# A nanobody against a Chloroflexota 2Fe-2S domain

The target was a 2Fe-2S iron-sulfur cluster binding domain-containing protein from a Chloroflexota bacterium.

Target sequence: MPRSFRVQFVKSGKTIDVAENEGILGAGLQAGISLAFDCRKGRCKTCMVRVDGIIDQSDAWLISNEELAEGFALICVGKPRSDLRVHA

Starting nanobody: QVQLQESGGGLVQAGGSLRLSCAASGRTDSLKNMGWFRQAPGKEREFVAAVLFTFDSTYYADSVKGRFTISRDNAKNTVFLQMNSLKPEDTAVYYCAGSTYGLVTRGDASFKYWGKGTQVTVSS

Modelled complex:
Amino acid sequence: MPRSFRVQFVKSGKTIDVAENEGILGAGLQAGISLAFDCRKGRCKTCMVRVDGIIDQSDAWLISNEELAEGFALICVGKPRSDLRVHA
Amino acid sequence: QVQLQESGGGLVQAGGSLRLSCAASGRTDSLKNMGWFRQAPGKEREFVAAVLFTFDSTYYADSVKGRFTISRDNAKNTVFLQMNSLKPEDTAVYYCAGSTYGLVTRGDASFKYWGKGTQVTVSS
């Protein structure tokens, strides 16, 4: 029922489908992709990566406007709103 | 290093159509996204539409889906917003926005470059 988007993890070379209500980090980990994380709750920047596409960051507490303007997002709490290219 | 200039605003009756243009100049080859935001008096600036150059794809706010179409020129220096079936609640200053990174969050923080805005007024 939820819309899904294609999410490409550039460094690993893997592409997976991620539902619009699903976390990108969690989905990538379940698909066996090696990804950096710590808190998984948007309270640290270990999961911060450059992303192309539309990503919901409403749960990302520590990311700054400057980081967003430079194309970074927290994928531990990020959810897709379009097809994405994740530079991880 | 990128300048954005909107045009095409004006007064139109409800149910009518209007086409906005945004011309980019400067280091336009660095642009990865362009989009439109709008701000009505006393309200926060809100996302309207974006074209993501990396995916050659378009995205819209729910309030404008099916009525507005964002498109771009083949030269990729100009984007358009075709606004059909206009309503009085579409009245706002419309801003063109651009970014040199591929991220869009539908908030305005992911966009670095901004035009001065063009007024659209939809009368009953």

Numbering runs sequentially along each chain, without an antibody scheme. Every structure and every effect on binding here was a model's prediction, not a measurement.

The nanobody gripped through two loops. In CDR3, Gly102 and Val104 formed backbone hydrogen bonds with the target's Gly53–Ile55 loop, flanked by Tyr101, Leu103, Thr105 and Ala109. In CDR2, Leu52 and Tyr59 met target Ile54, while Phe55 reached target Asp83–Arg85. Each round modified the best design so far, called the reference. All replacements were in the nanobody.

## Round 1: G107S and S110V

In CDR3, Gly107 had no steady contact, and Ser110 grazed the target's helical Leu68 and Ala69. According to the model, the pair likely enhanced binding, and it became the reference. Val110 rested against Leu68 and Ser107 brushed it, while binder Leu103 lost that contact. Valine plausibly suited the nonpolar leucine, though neither replacement was tested alone.

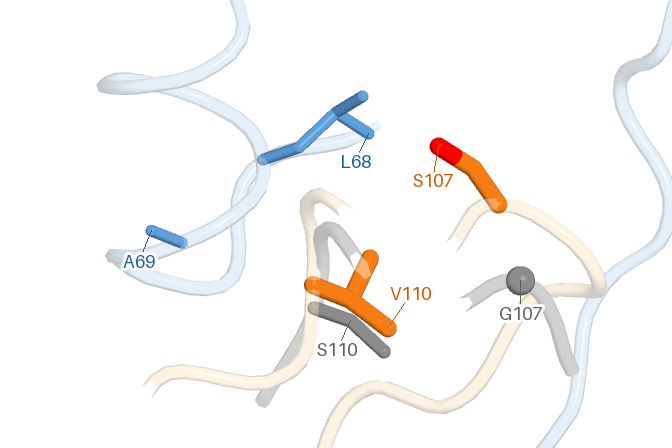
S110V and G107S near target Leu68 and Ala69, with old side chains gray, new ones orange and target residues blue. These views use one predicted model apiece and draw its polar contacts as dashes; the discussion ignores those that don't recur across predictions.

## Round 2: L52F

Leu52 in CDR2 lay against target Gly53 and Ile54. The variant lost a great deal of predicted strength against the reference. The model could not place it reliably, perhaps because the ring was too large so near the target backbone.

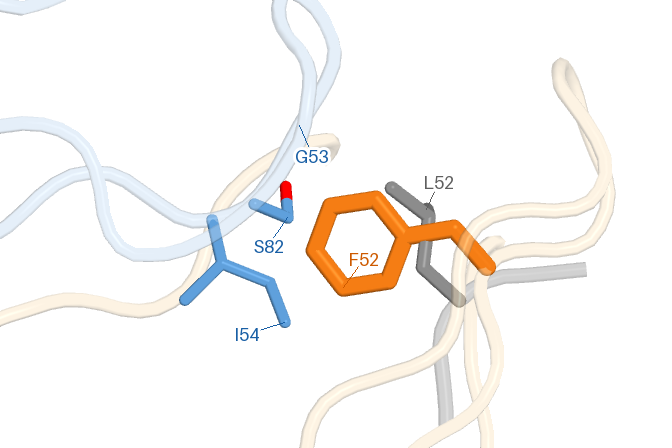
L52F beside target Gly53, Ile54 and Ser82.

## Round 3: L103F

Leu103 in CDR3 nestled among target Val51, Ile55 and Gly71. The computed effect on binding was strongly negative. No trustworthy complex emerged, suggesting that this hollow could not accept a rigid aromatic ring.

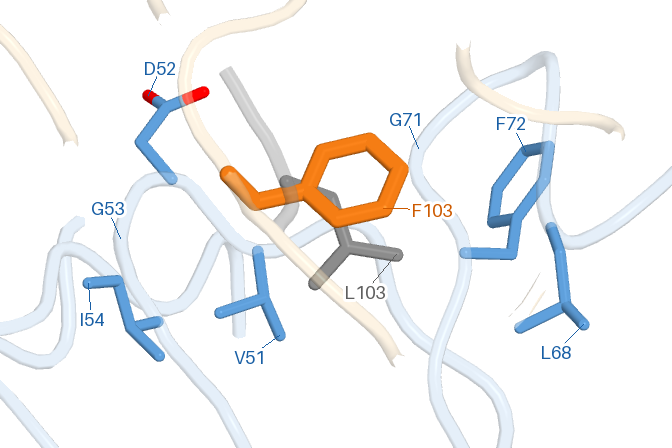
L103F among target Val51, Leu68 and Gly71.

## Round 4: Y59W and G102I

Tyr59 in CDR2 touched target Ile54 and Arg81, and Gly102 in CDR3 bonded to the Gly53 backbone. Predicted affinity sank far below the reference. The binding geometry became uncertain, and either the larger ring or the branched side chain could have been responsible.

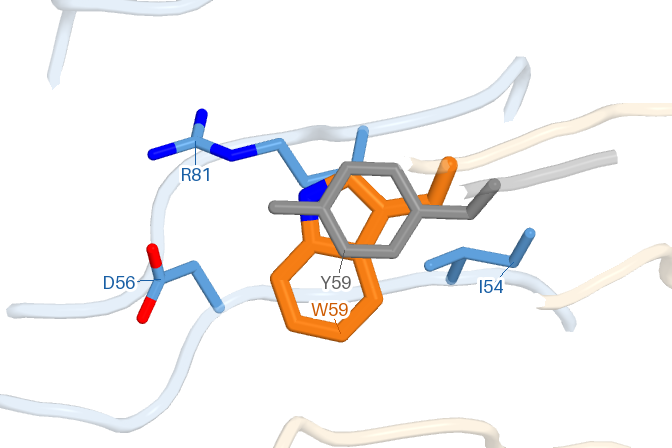
Y59W near target Ile54, Asp56 and Arg81.

## Round 5: S99T and R106E

Neither Ser99 nor Arg106, both in CDR3, touched the target consistently. The model's verdict was improvement, making this the new reference. The new residues also stayed clear, but binder Leu103 gained a backbone hydrogen bond to target Val51 and exchanged its Ile55 contact for Leu68. An indirect adjustment of the loop may have helped, with neither replacement isolated.

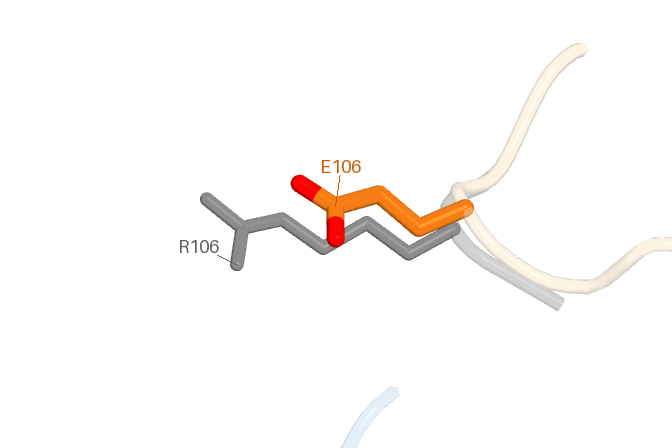
R106E, with no target residue close enough to draw.

## Round 6: L103V and T105V

Leu103 now contacted target Val51, Leu68, Gly71 and Ala73, while CDR3's Thr105 met Ile55 and Gln57. The model indicated that the pair likely diminished binding severely. Val105 kept threonine's partners. Val103 kept the backbone bond but otherwise reached only Gly71, making its shortness the likelier cause. Binder Tyr101 also lost target Arg50 and Ala109 lost Leu68, although Val110 gained Ala69.

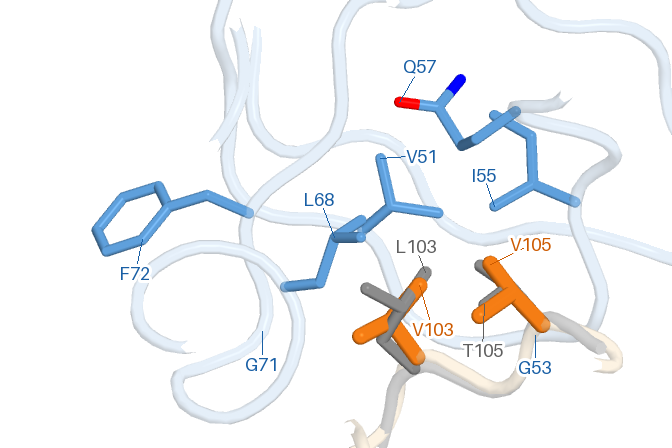
L103V and T105V near target Val51, Ile55, Gln57 and Gly71.

## Round 7: S57Q and L103F

Ser57 in CDR2 skimmed target Ser82, and Leu103 filled the hollow beside Val51. The modelled interaction was far weaker than the reference's, with no dependable placement. L103F alone had done the same, so little could be learned about Gln57.

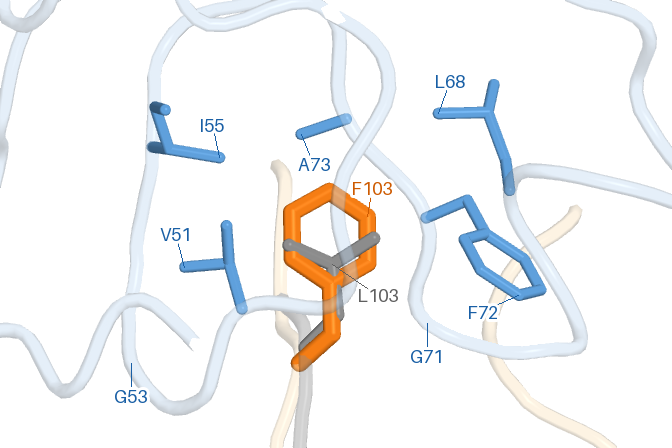
L103F near target Val51, Leu68 and Ala73.

## Round 8: L52I

Leu52 bordered target Gly53 and Ile54. The predicted effect was about neutral, and the reference stayed. Isoleucine kept both contacts, as might be expected from equal size and similar chemistry.

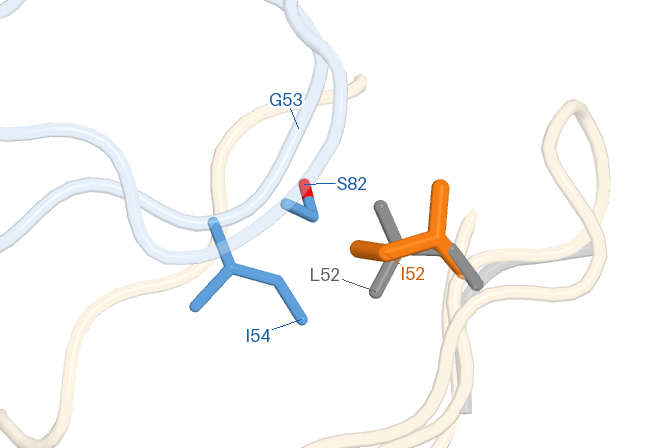
L52I beside target Gly53, Ile54 and Ser82.

## Round 9: F55M and Y59F

In CDR2, Phe55 covered target Asp52, Gly53 and Asp83–Arg85, while Tyr59 met Ile54 and Arg81. Computed affinity stayed roughly level, and the pair was not kept. Met55 retained all but Arg85, and Phe59 kept both partners. Flexible methionine apparently could stand in for the ring, and the tyrosine hydroxyl seemed dispensable.

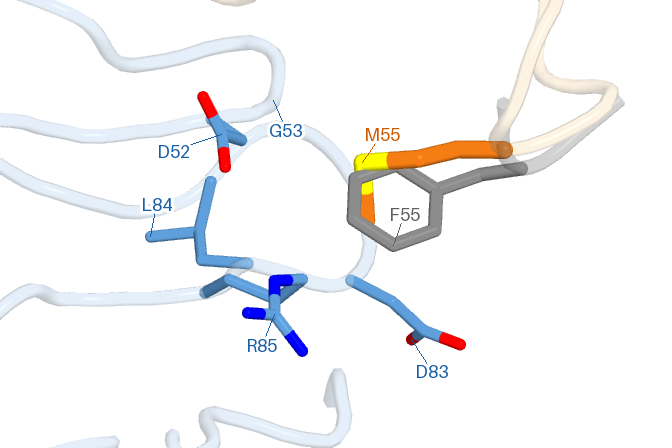
F55M against target Asp52, Gly53 and Asp83–Arg85.

## Round 10: L52A and L103F

Leu52 touched target Gly53 and Ile54, and Leu103 sat between Val51 and Leu68. The predicted verdict was severe impairment. The model found no convincing arrangement, which Phe103 could explain by itself, leaving alanine's effect unknown.

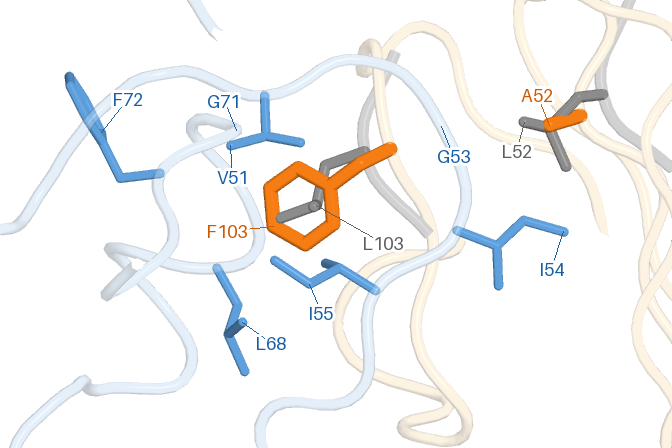
L103F and L52A around target Val51, Gly53, Ile54 and Gly71.

## Round 11: V104I and V110S

Val104 leaned on target Ile54 and bonded to the Gly53 and Ile55 backbone, while Val110 touched Leu68. By the model's account, the pair likely diminished binding. Ile104 preserved valine's contacts, but Ser110 only grazed Leu68 and Ala69. This pointed toward lost nonpolar contact at position 110, without clearing Ile104.

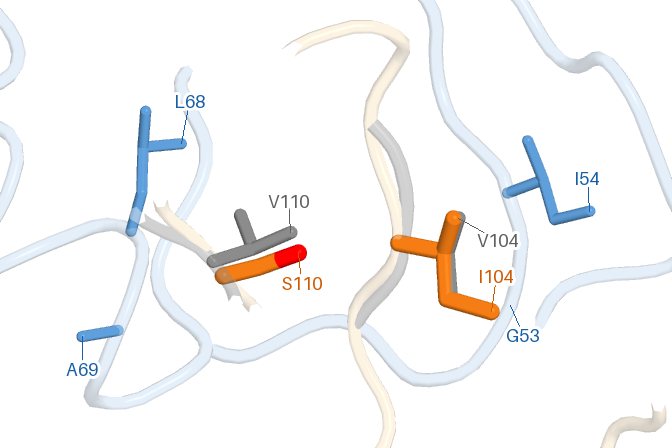
V104I and V110S near target Gly53, Ile54, Leu68 and Ala69.

## Round 12: F55L and L103Q

Phe55 spanned target Asp52, Gly53 and Asp83–Arg85, and Leu103 occupied its hollow. The variant lost predicted strength against the reference. Leu55 retained only Asp52 and Arg85. Gln103 kept its backbone bond, touched Ile55 and Gly71, and hydrogen-bonded to Gln57 and the Gly71 and Phe72 backbone. These polar gains apparently did not offset the packing lost across both positions.

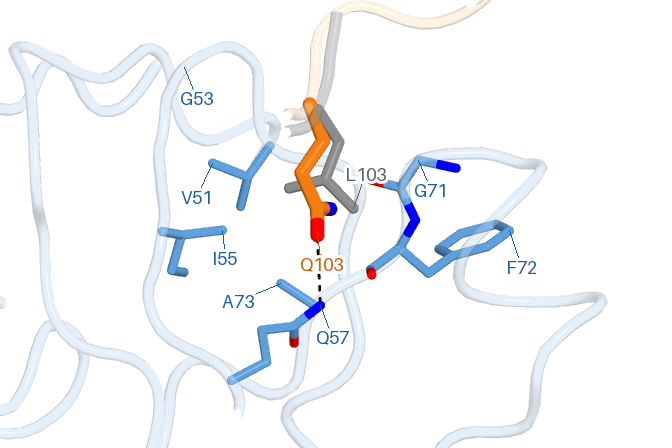
L103Q near target Ile55, Gln57, Gly71 and Phe72.

## Round 13: L103S

Leu103 touched target Val51, Leu68, Gly71 and Ala73. The modelled effect was strongly negative. Serine preserved the Val51 backbone bond but otherwise met only Gly71. As with valine, a short side chain probably left the hollow underfilled.

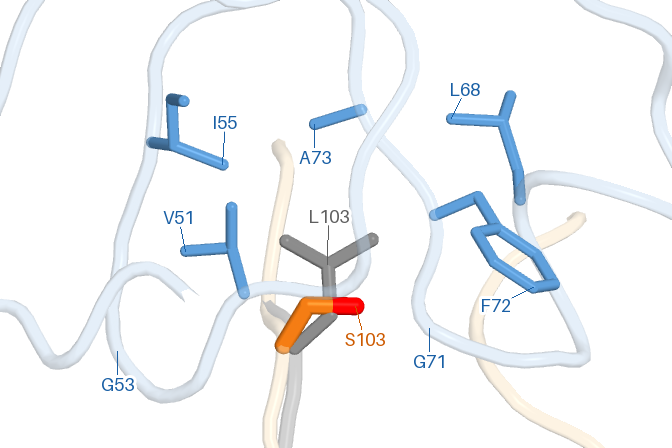
L103S near target Val51, Leu68, Gly71 and Ala73.

## Round 14: G102K

Gly102 hydrogen-bonded to the backbone of target Gly53. Predicted affinity remained about level, so the reference stood. Lysine kept that bond and touched target Asp52, but approached the like-charged Arg85, and binder Leu103 lost its bond to Val51. Gains and losses may have cancelled.

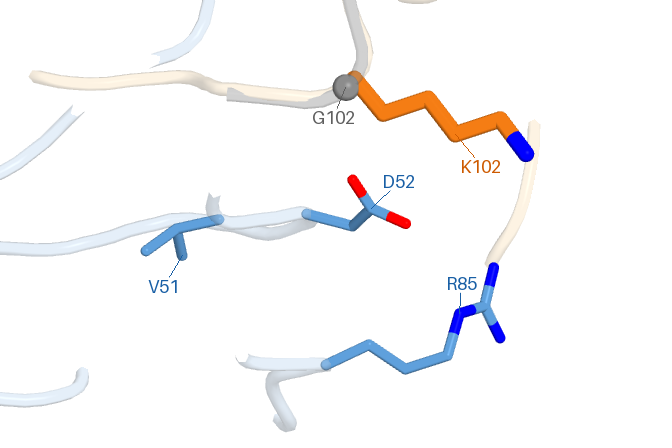
G102K near target Val51, Asp52 and Arg85.

## Round 15: L52A

Leu52 rested on target Gly53 and Ile54. The computed verdict was improvement, and this variant became the reference. Ala52 touched only Ile54. Binder Thr54 gained target Asp52, while Phe55 gave up Asp52 and Gly53. A smaller residue may have let CDR2 settle differently, consistent with phenylalanine's apparent crowding and isoleucine's neutrality.

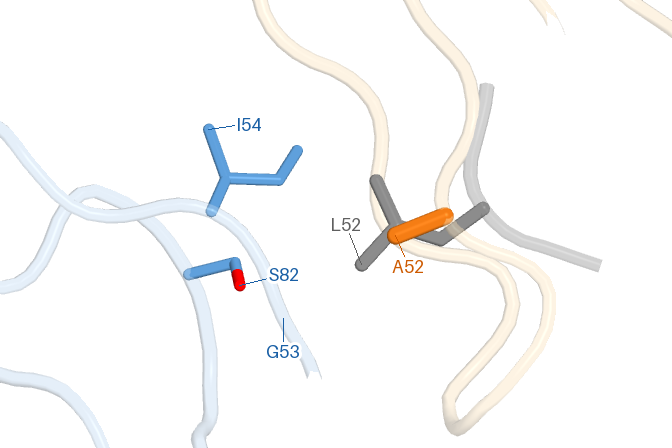
L52A beside target Gly53, Ile54 and Ser82.

## Round 16: T105F

Thr105 lay against target Gln57. The model suggested that the replacement likely diminished binding. Phenylalanine reached Asp56, Gln57 and Leu68, but binder Ala109 and Val110 both lost Leu68. The ring seemingly displaced contacts more useful than its own.

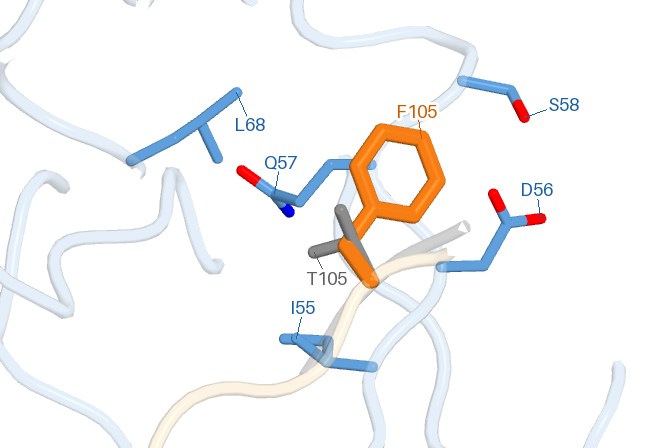
T105F near target Asp56, Gln57 and Leu68.

## Round 17: Y101W

Tyr101 in CDR3 touched target Arg50, Glu70 and Gly71. The variant roughly kept the reference's predicted strength and was not adopted. Tryptophan held those contacts and added a hydrogen bond to Glu70, perhaps worth little where water could compete.

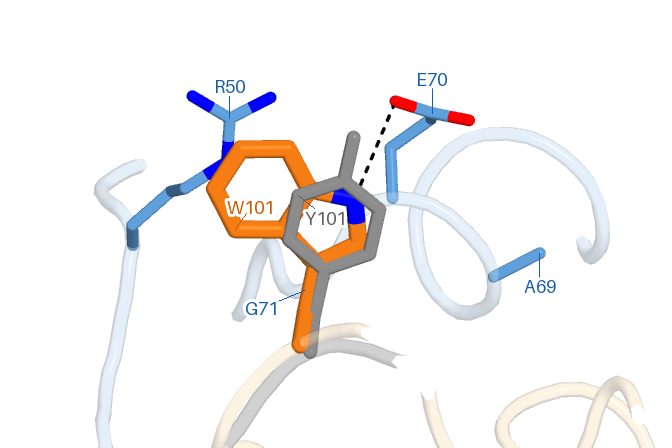
Y101W against target Arg50, Glu70 and Gly71.

## Round 18: F55I

Phe55 now rested on target Asp83, Leu84 and Arg85. The predicted effect was negative. Isoleucine touched only Gly53, and binder Thr54 lost target Asp52. This branched side chain probably lacked the reach of phenylalanine or methionine.

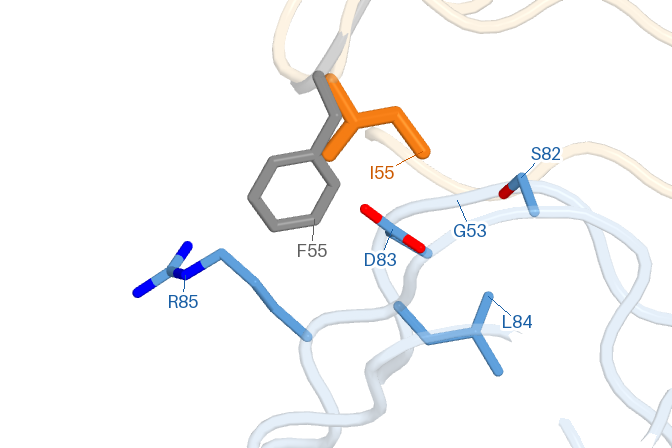
F55I near target Gly53 and Asp83–Arg85.

## Round 19: Y59G and L103F

Tyr59 met target Ile54 and Arg81, and Leu103 contacted Val51, Leu68 and Gly71. Modelled affinity fell far below the reference. As in every Phe103 variant, the complex could not be placed with confidence, which obscured any cost of Gly59.

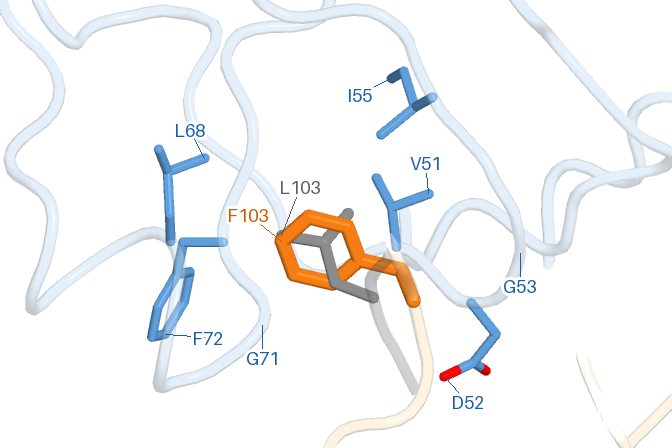
L103F among target Val51, Leu68 and Gly71.

## The final design

The best design came from round 15 and carried L52A, S99T, R106E, G107S and S110V. It was predicted to bind far better than the start, with a confidently modelled interface.

Final sequence: QVQLQESGGGLVQAGGSLRLSCAASGRTDSLKNMGWFRQAPGKEREFVAAVAFTFDSTYYADSVKGRFTISRDNAKNTVFLQMNSLKPEDTAVYYCAGTTYGLVTESDAVFKYWGKGTQVTVSS

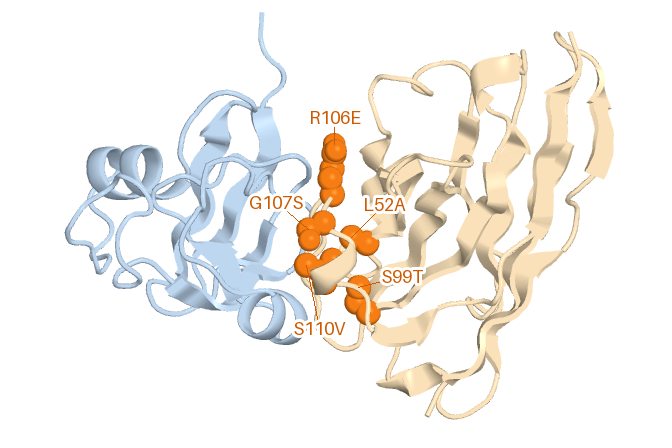
The final complex, with the target pale blue, the binder pale orange and side chains differing from the start as orange spheres.

## What this target wants

The predictions favored a CDR3 whose backbone, at positions 102–104, bonded to target Val51, Gly53 and Ile55. At its center they favored leucine at 103, in the hollow formed by target Val51, Leu68 and Gly71. Variants with shorter, polar or aromatic residues there all fared worse.

Around that anchor, they favored an aromatic residue at 101 against target Arg50 and Glu70, a compact one at 105, and probably valine at 110 against Leu68. In CDR2, they preferred alanine at 52, phenylalanine or possibly methionine at 55 toward target Asp83–Leu84, and tolerated tyrosine or phenylalanine at 59 beside Ile54. Thr99 and Glu106 were favored as a pair despite lying outside the interface.

The predictions argued against phenylalanine at 52, 103 or 105 and isoleucine at 55. Extra side-chain hydrogen bonds brought no evident gain, so preserving the backbone pairing and well-fitted nonpolar contacts appeared the safer course.